Target, a nucleotidyltransferase domain-containing protein from Thermodesulfovibrio: MQNIIEELKKALKDEKIPNLAAAYLFGSATTGKLRQDSDIDIAILPVPGISKDEVLILISHVEDIIAKKLSKSGIKKDISIINMVDRFTSILLLFSVVSQGILIYDSERFRPYRIEFQNMILREYYDFVPYYLSEMRKRYKHA

Starting design, a 65-residue minibinder: SIGENFEEYIESLKEKVKEEGMSIKDLYEYLKEEFPNILFQDAIVILSFVFGPLPAYKLAKKIVN

Predicted starting complex, target first:
Amino acid sequence: MQNIIEELKKALKDEKIPNLAAAYLFGSATTGKLRQDSDIDIAILPVPGISKDEVLILISHVEDIIAKKLSKSGIKKDISIINMVDRFTSILLLFSVVSQGILIYDSERFRPYRIEFQNMILREYYDFVPYYLSEMRKRYKHA
Amino acid sequence: SIGENFEEYIESLKEKVKEEGMSIKDLYEYLKEEFPNILFQDAIVILSFVFGPLPAYKLAKKIVN
């Protein structure tokens, strides 16, 4: 597993991906609980101001790079890519990515943006749990 | 219950899931049946605490799409 992490880093670095600020490997691949049916889970942070169409192109591009690397390594696993700024991402998911994930791509140009994004997630996560527990009490008081 | 002691409720769900061999989809359906007025986002948060946030994210996308 450590060998494939370094291969993914090299594959992404060699391509120079202009709309990608950062990418993380996360999930079961990073915890050592990898099963035969587990996906390779990648989280991407697009550059600021990217359009919806450009995000789709970026996802396809990153997926293609990783798929080619996995194929050359004989790894038959599906690739799952999440966009860290899409509307479905929760603070719980984002925290797991930045706290437990492995940074496999880091744009020099956008490194300050990525660092600030990570700091914001950490701050929001630690405020989230007590706030959300209070809201759940209100909403389901009689449930 | 969700509203009275969330942490104890989550632990009870983890035990139920383990004992019954429930999938994340099974628990989602159980929550909707147990709490017919549950908000989608609240169900997803509960699933996140029981199964982890990535499986919950994947289920949420599947349901909406």

The site had two main parts. A helical stretch of the target presented Y132, L133, M136, R137, R139 and Y140 to the binder's N-terminal region, helix 3 and the preceding loop. Binder helix 4 lay against a hydrophobic surface formed by target F26, I82, F88, L92 and L93, alongside the acidic D41 and D86.

All structures and binding changes were computed, and none was checked by measurement. Each mutant was built on the current lead, initially the starting design, and its mutations were carried forward only if predicted binding improved.

## Mutant 1: E4T/F49Y

Binder E4, in the N-terminal loop, grazed target R137, and F49 in helix 3 rested on target L92. By prediction, E4T/F49Y probably bound more strongly, and it became the current lead. Y49 kept L92 and also reached target L133, while T4 had no stable contact and binder K58 lost its salt bridge to target D41. The longer tyrosine may have helped by linking both parts of the site, although its effect was not isolated.

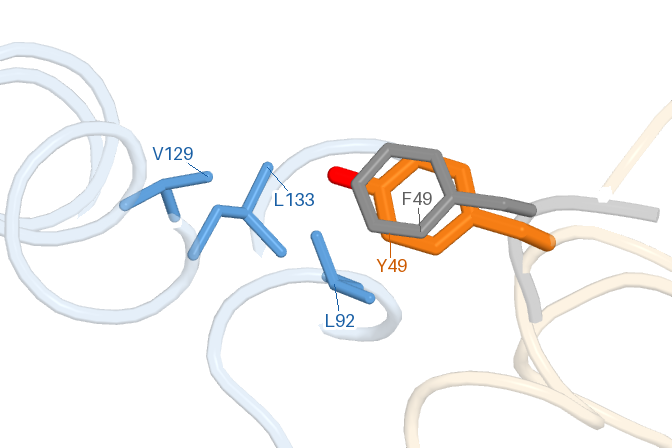
F49Y beside target L92, V129 and L133, with the old side chain gray, the new one orange and target residues blue. Each close-up shows one of several predicted models, with close polar atoms joined by dashes; the description keeps to bonds found in a majority of the models.

## Mutant 2: Q41N/V64L

Binder Q41 in helix 3 lay against target Y132, and V64 in helix 4 against target F88. Q41N/V64L was predicted to bind more avidly than the current lead and replaced it. N41 only brushed Y132, and L64 stayed on F88. Leucine may have covered that ring better, but the contacts did not clearly explain the gain.

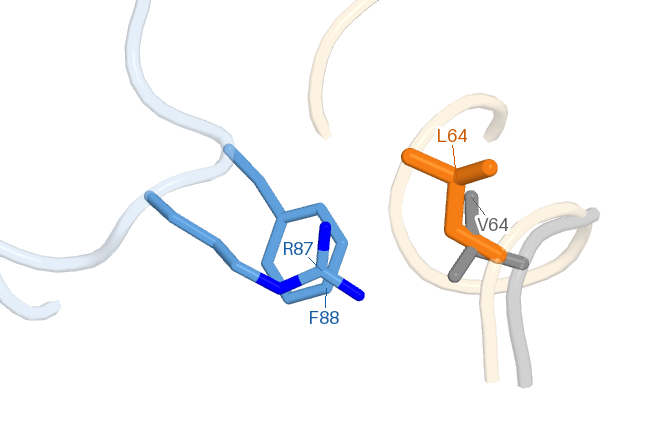
V64L beside target R87 and F88.

## Mutant 3: F35Y/L54Y/P55E

Binder loop residue F35 touched target Y140 and A143. In helix 4, L54 met target F26, D41 and L93, while P55 had no persistent partner. With F35Y/L54Y/P55E applied, predicted binding was enhanced, and all three mutations entered the current lead. Y54 kept the leucine's contacts and added a hydrogen bond to target D41; Y35 retained only Y140, and E55 remained unengaged. Tyrosine plausibly suited position 54 by offering a ring to the hydrophobic residues and a hydroxyl to the carboxylate.

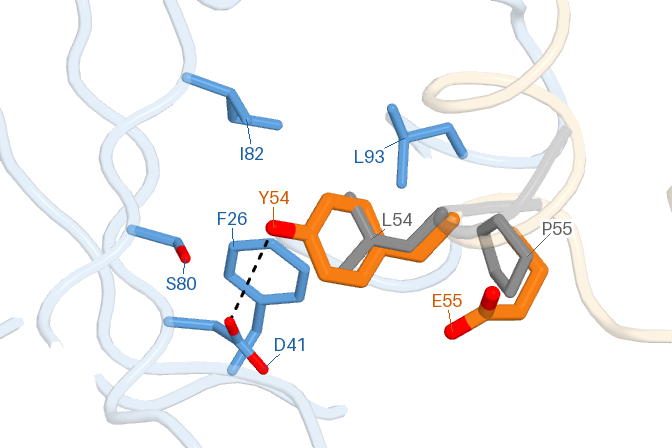
L54Y and P55E with target F26, D41, S80, I82 and L93.

## Mutant 4: F6L/N65M

Binder F6 in helix 1 covered target L133, M136 and R137, and the C-terminal N65 touched target F88. The computed consequence of F6L/N65M was preserved binding, so the current lead stood. Both new residues kept the same partners, although binder I2 and V45 lost target M136. Position 6 apparently did not require an aromatic ring.

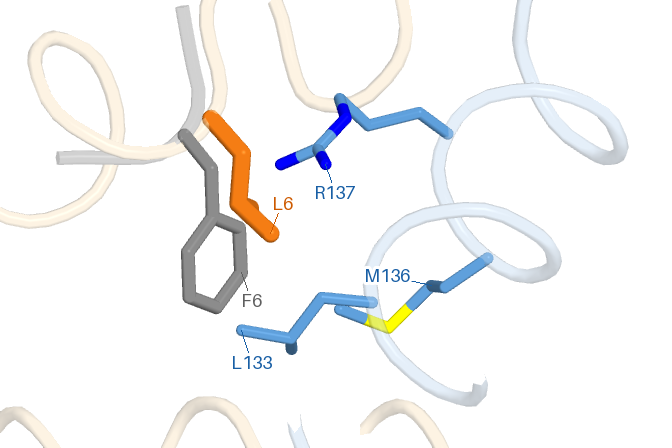
F6L with target L133, M136 and R137.

## Mutant 5: F6I/L64V

This mutant changed binder F6, which spanned target L133, M136 and R137, and returned L64, on target F88, to valine. In a word, the prediction for F6I/L64V was worse. I6 no longer reached L133, while V64 still touched F88. Both replacements are beta-branched, which may have limited their reach or suited the helices less well.

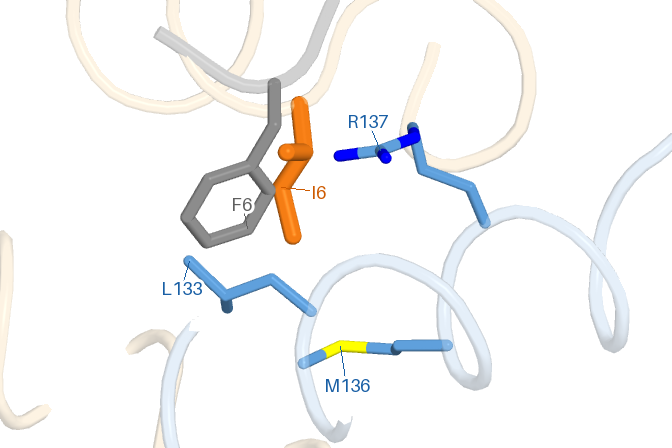
F6I with target L133, M136 and R137.

## Mutant 6: I38W/D42F

Binder loop residue I38 leaned on target Y140. D42 in helix 3 hydrogen-bonded to target Y132 and Y140, touched M136 and formed a salt bridge with R139. Predicted binding of I38W/D42F fell far short of the current lead's. No reliable pose emerged, so new contacts could not be assigned. Phenylalanine cannot make the aspartate's polar bonds, a likely cause, though the bulky tryptophan may also have interfered.

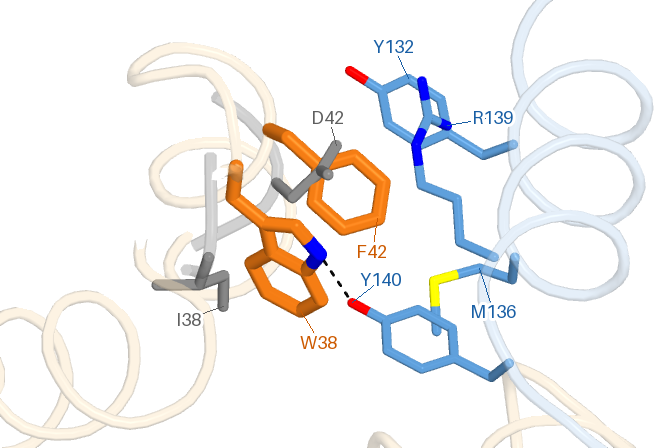
D42F and I38W with target Y132, M136, R139 and Y140.

## Mutant 7: S48F/N65W

Binder S48 in helix 3 skimmed target L92, and the terminal N65 lay on target F88. According to the modelling, S48F/N65W probably bound much less strongly. F48 settled against L92, but binder Y49 and P53 lost that residue, and Y54 lost target F26. W65 found no lasting contact. The ring at position 48 may have crowded out neighbours that already fitted well.

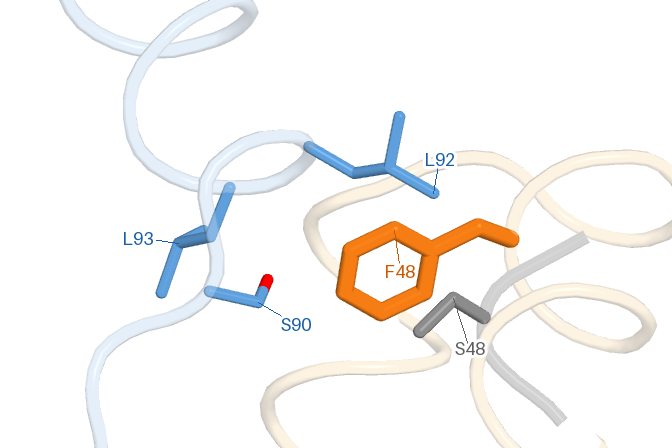
S48F beside target S90, L92 and L93.

## Mutant 8: N41H/Y49D/L64W

In binder helix 3, N41 brushed target Y132 and Y49 bridged target L92 and L133; L64 in helix 4 met target F88. N41H/Y49D/L64W was expected to bind far less avidly than the current lead. H41 and D49 were both disengaged, whereas W64 touched target R87 as well as F88. Placing a short, charged side chain beside two leucines was a plausible cause, but the three mutations were not separated.

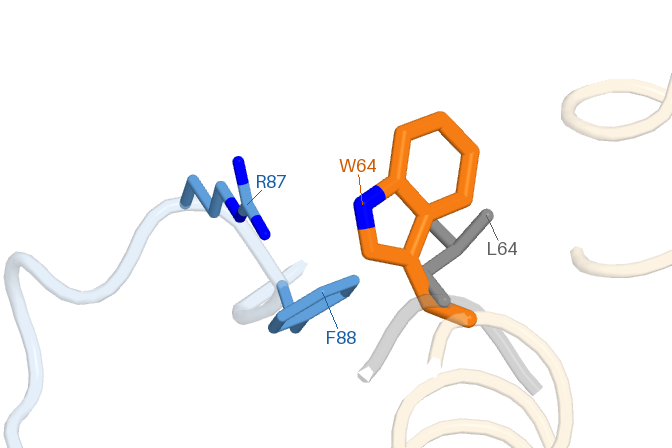
L64W beside target R87 and F88.

## Mutant 9: F6M/Y54M

Binder F6 contacted target L133, M136 and R137, while Y54 sat against target F26 and L93 and hydrogen-bonded to D41. With F6M/Y54M applied, modelled binding was reduced. M6 lost L133, as did binder Y49. M54 kept F26 and L93 and gained target I82, but left D41. The flexible methionines seemingly preserved much of the packing without making up for those losses.

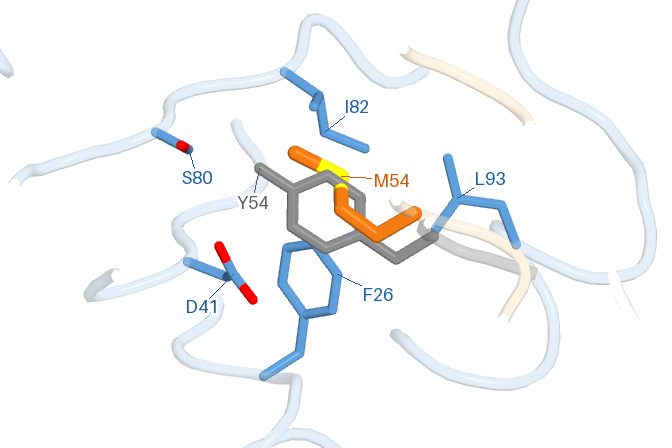
Y54M with target F26, D41, S80, I82 and L93.

## Mutant 10: I2G/I38V

Both binder isoleucines lay in loops and touched target Y140, and I2 also met target M136. The predicted consequence of I2G/I38V was weakened binding. V38 stayed on Y140, but G2 held no stable contact, and binder F6 lost M136. Removing the side chain at position 2 probably left this hydrophobic patch less well covered.

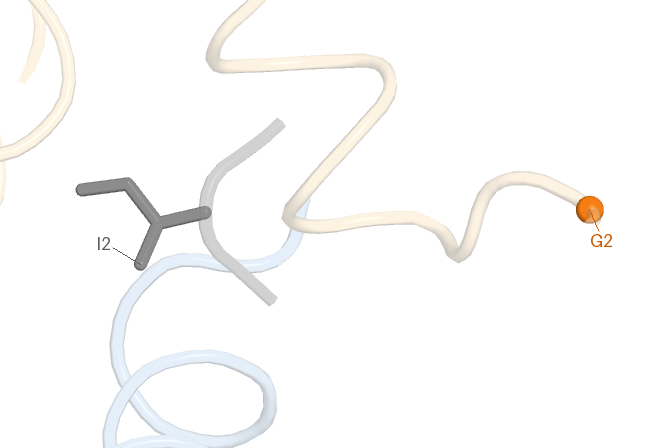
I2G, with the old binder laid onto the new pose and no target residue near enough to draw.

## Mutant 11: D42E/K61R

Binder D42 in helix 3 made polar bonds to target Y132, R139 and Y140, and K61 in helix 4 lay along target F88. In brief, D42E/K61R was predicted to be far worse. E42 kept the bonds to R139 and Y140 but lost the one to Y132, and binder I2 came away from target M136 and Y140. R61 kept F88 and formed a salt bridge with target D86. Glutamate's extra methylene may have upset a closely spaced network despite the conserved charge, though K61R could have contributed.

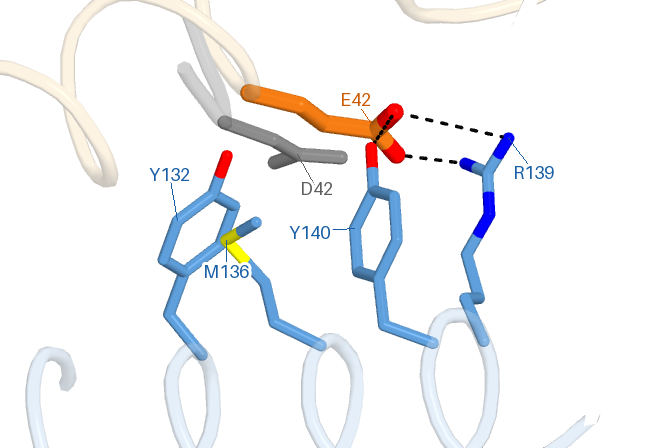
D42E with target Y132, M136, R139 and Y140.

## Mutant 12: Y35F/Y54R

Binder loop residue Y35 touched target Y140, and Y54 in helix 4 engaged target F26, D41 and L93. In computed binding, Y35F/Y54R greatly underperformed the current lead. F35 kept Y140 and regained target A143. R54 stayed on F26 and formed a salt bridge with D41, but lost L93. Charge pairing was apparently a poor substitute for a ring in these largely hydrophobic surroundings, although Y35F was not tested alone.

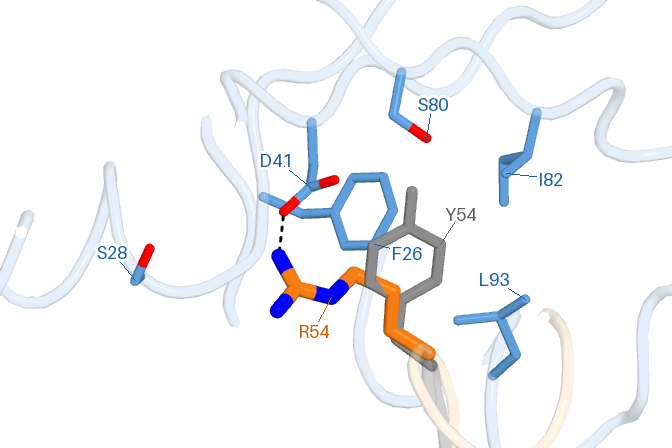
Y54R with target F26, S28, D41, S80, I82 and L93.

## Mutant 13: V45K/Y57W

Binder V45 in helix 3 nestled against target Y132 and M136. Y57 in helix 4 contacted target I82, F88, T89 and L93 and hydrogen-bonded to D86. By prediction, V45K/Y57W probably bound much less strongly. The pose was too uncertain to interpret. Lysine may have brought charge into a nonpolar contact, and tryptophan may have been too broad for the tyrosine's space.

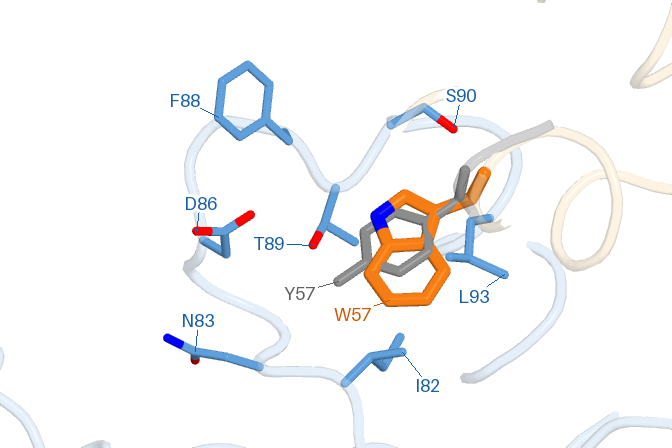
Y57W with target I82, N83, D86, F88, T89, S90 and L93.

## Mutant 14: I2T/S48Q

Near the binder's N terminus, I2 covered target M136 and Y140, while S48 in helix 3 grazed target L92. I2T/S48Q was expected to bind far less avidly than the current lead. Q48 lay against L92 and hydrogen-bonded to target S90, but T2 disengaged and binder F6 lost M136. These losses echoed those seen with glycine, suggesting that position 2 needed hydrophobic bulk. The larger residue at 48 may have added to the penalty.

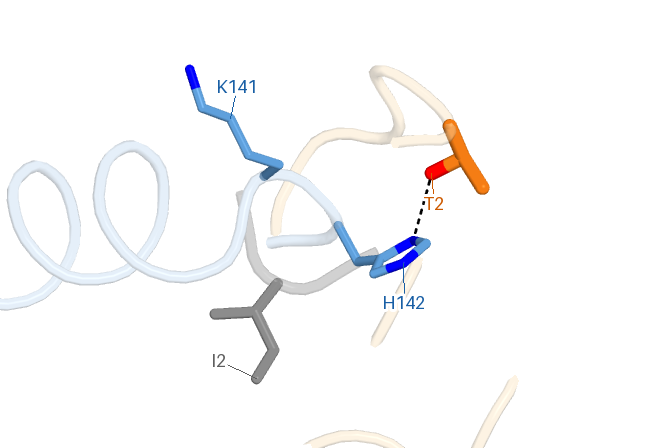
I2T near target K141 and H142, with the old binder laid onto the new pose.

## Mutant 15: V45E/Y54A/L64V

Binder V45 in helix 3 touched target Y132 and M136. In helix 4, Y54 met target F26, D41 and L93, and L64 met target F88. With V45E/Y54A/L64V applied, predicted binding was sharply reduced, and the binder could not be placed reliably. A charge at 45 and smaller side chains on helix 4 may have undermined both parts of the interface at once.

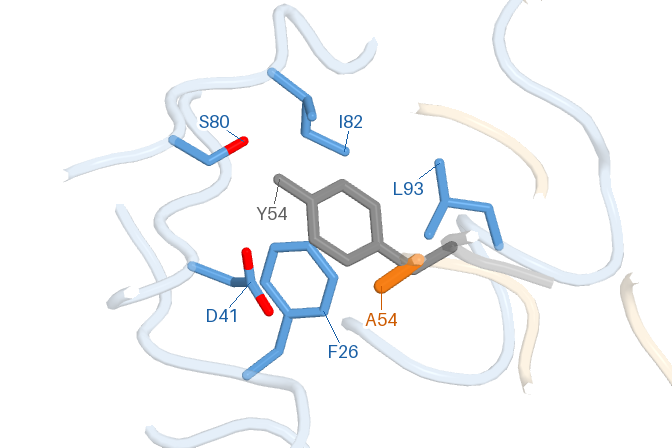
Y54A with target F26, D41, S80, I82 and L93.

## Mutant 16: Y57F/L64Y

In binder helix 4, Y57 lay among target I82, F88, T89 and L93 and hydrogen-bonded to D86, while L64 rested on F88. The computed consequence of Y57F/L64Y was greatly weakened binding. F57 kept the packing but lost the hydrogen bond, Y64 remained on F88, and binder K61 gained a salt bridge to D86. The missing hydroxyl was a likely cause, although a large aromatic at 64 may also have fitted poorly.

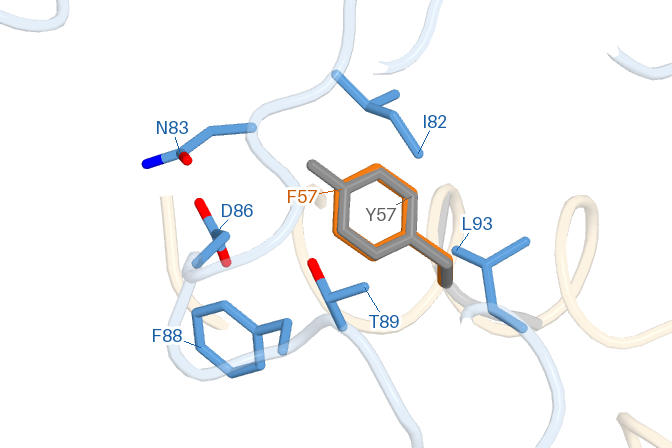
Y57F with target I82, N83, D86, F88, T89 and L93.

## Final design and target preferences

The best design was mutant 3, carrying E4T/F35Y/Q41N/F49Y/L54Y/P55E/V64L. It was predicted to bind far better than the starting design, with a confidently modelled interface.

Final sequence: SIGTNFEEYIESLKEKVKEEGMSIKDLYEYLKEEYPNILFNDAIVILSYVFGPYEAYKLAKKILN

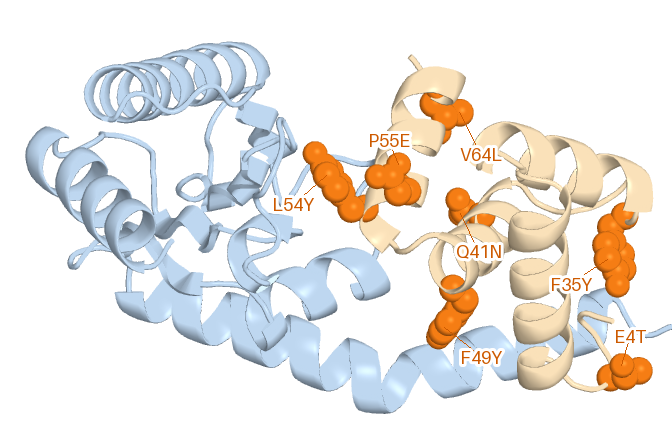
The whole final complex, with the target pale blue, the binder pale orange and side chains that differ from the start as orange spheres.

Because mutations were always combined, preferences at single positions remained inferences. Against the target's helical stretch, the predictions favored aspartate at binder position 42, bonded to target Y132, R139 and Y140. Around it they favored nonpolar binder residues: I2, I38, V45, and phenylalanine or leucine at 6 to reach target L133. Binder Y49 joined this region to target L92.

On helix 4, the predictions favored tyrosines at 54 and 57, each laying its ring on hydrophobic surface while hydrogen-bonding to a target aspartate (D41 and D86, respectively), and leucine at 64 against target F88. They disfavored designs with charge at 45, 49 or 54, a small or polar residue at 2, larger residues at 42 or 48, or loss of either helix 4 tyrosine, even when new hydrogen bonds or salt bridges formed.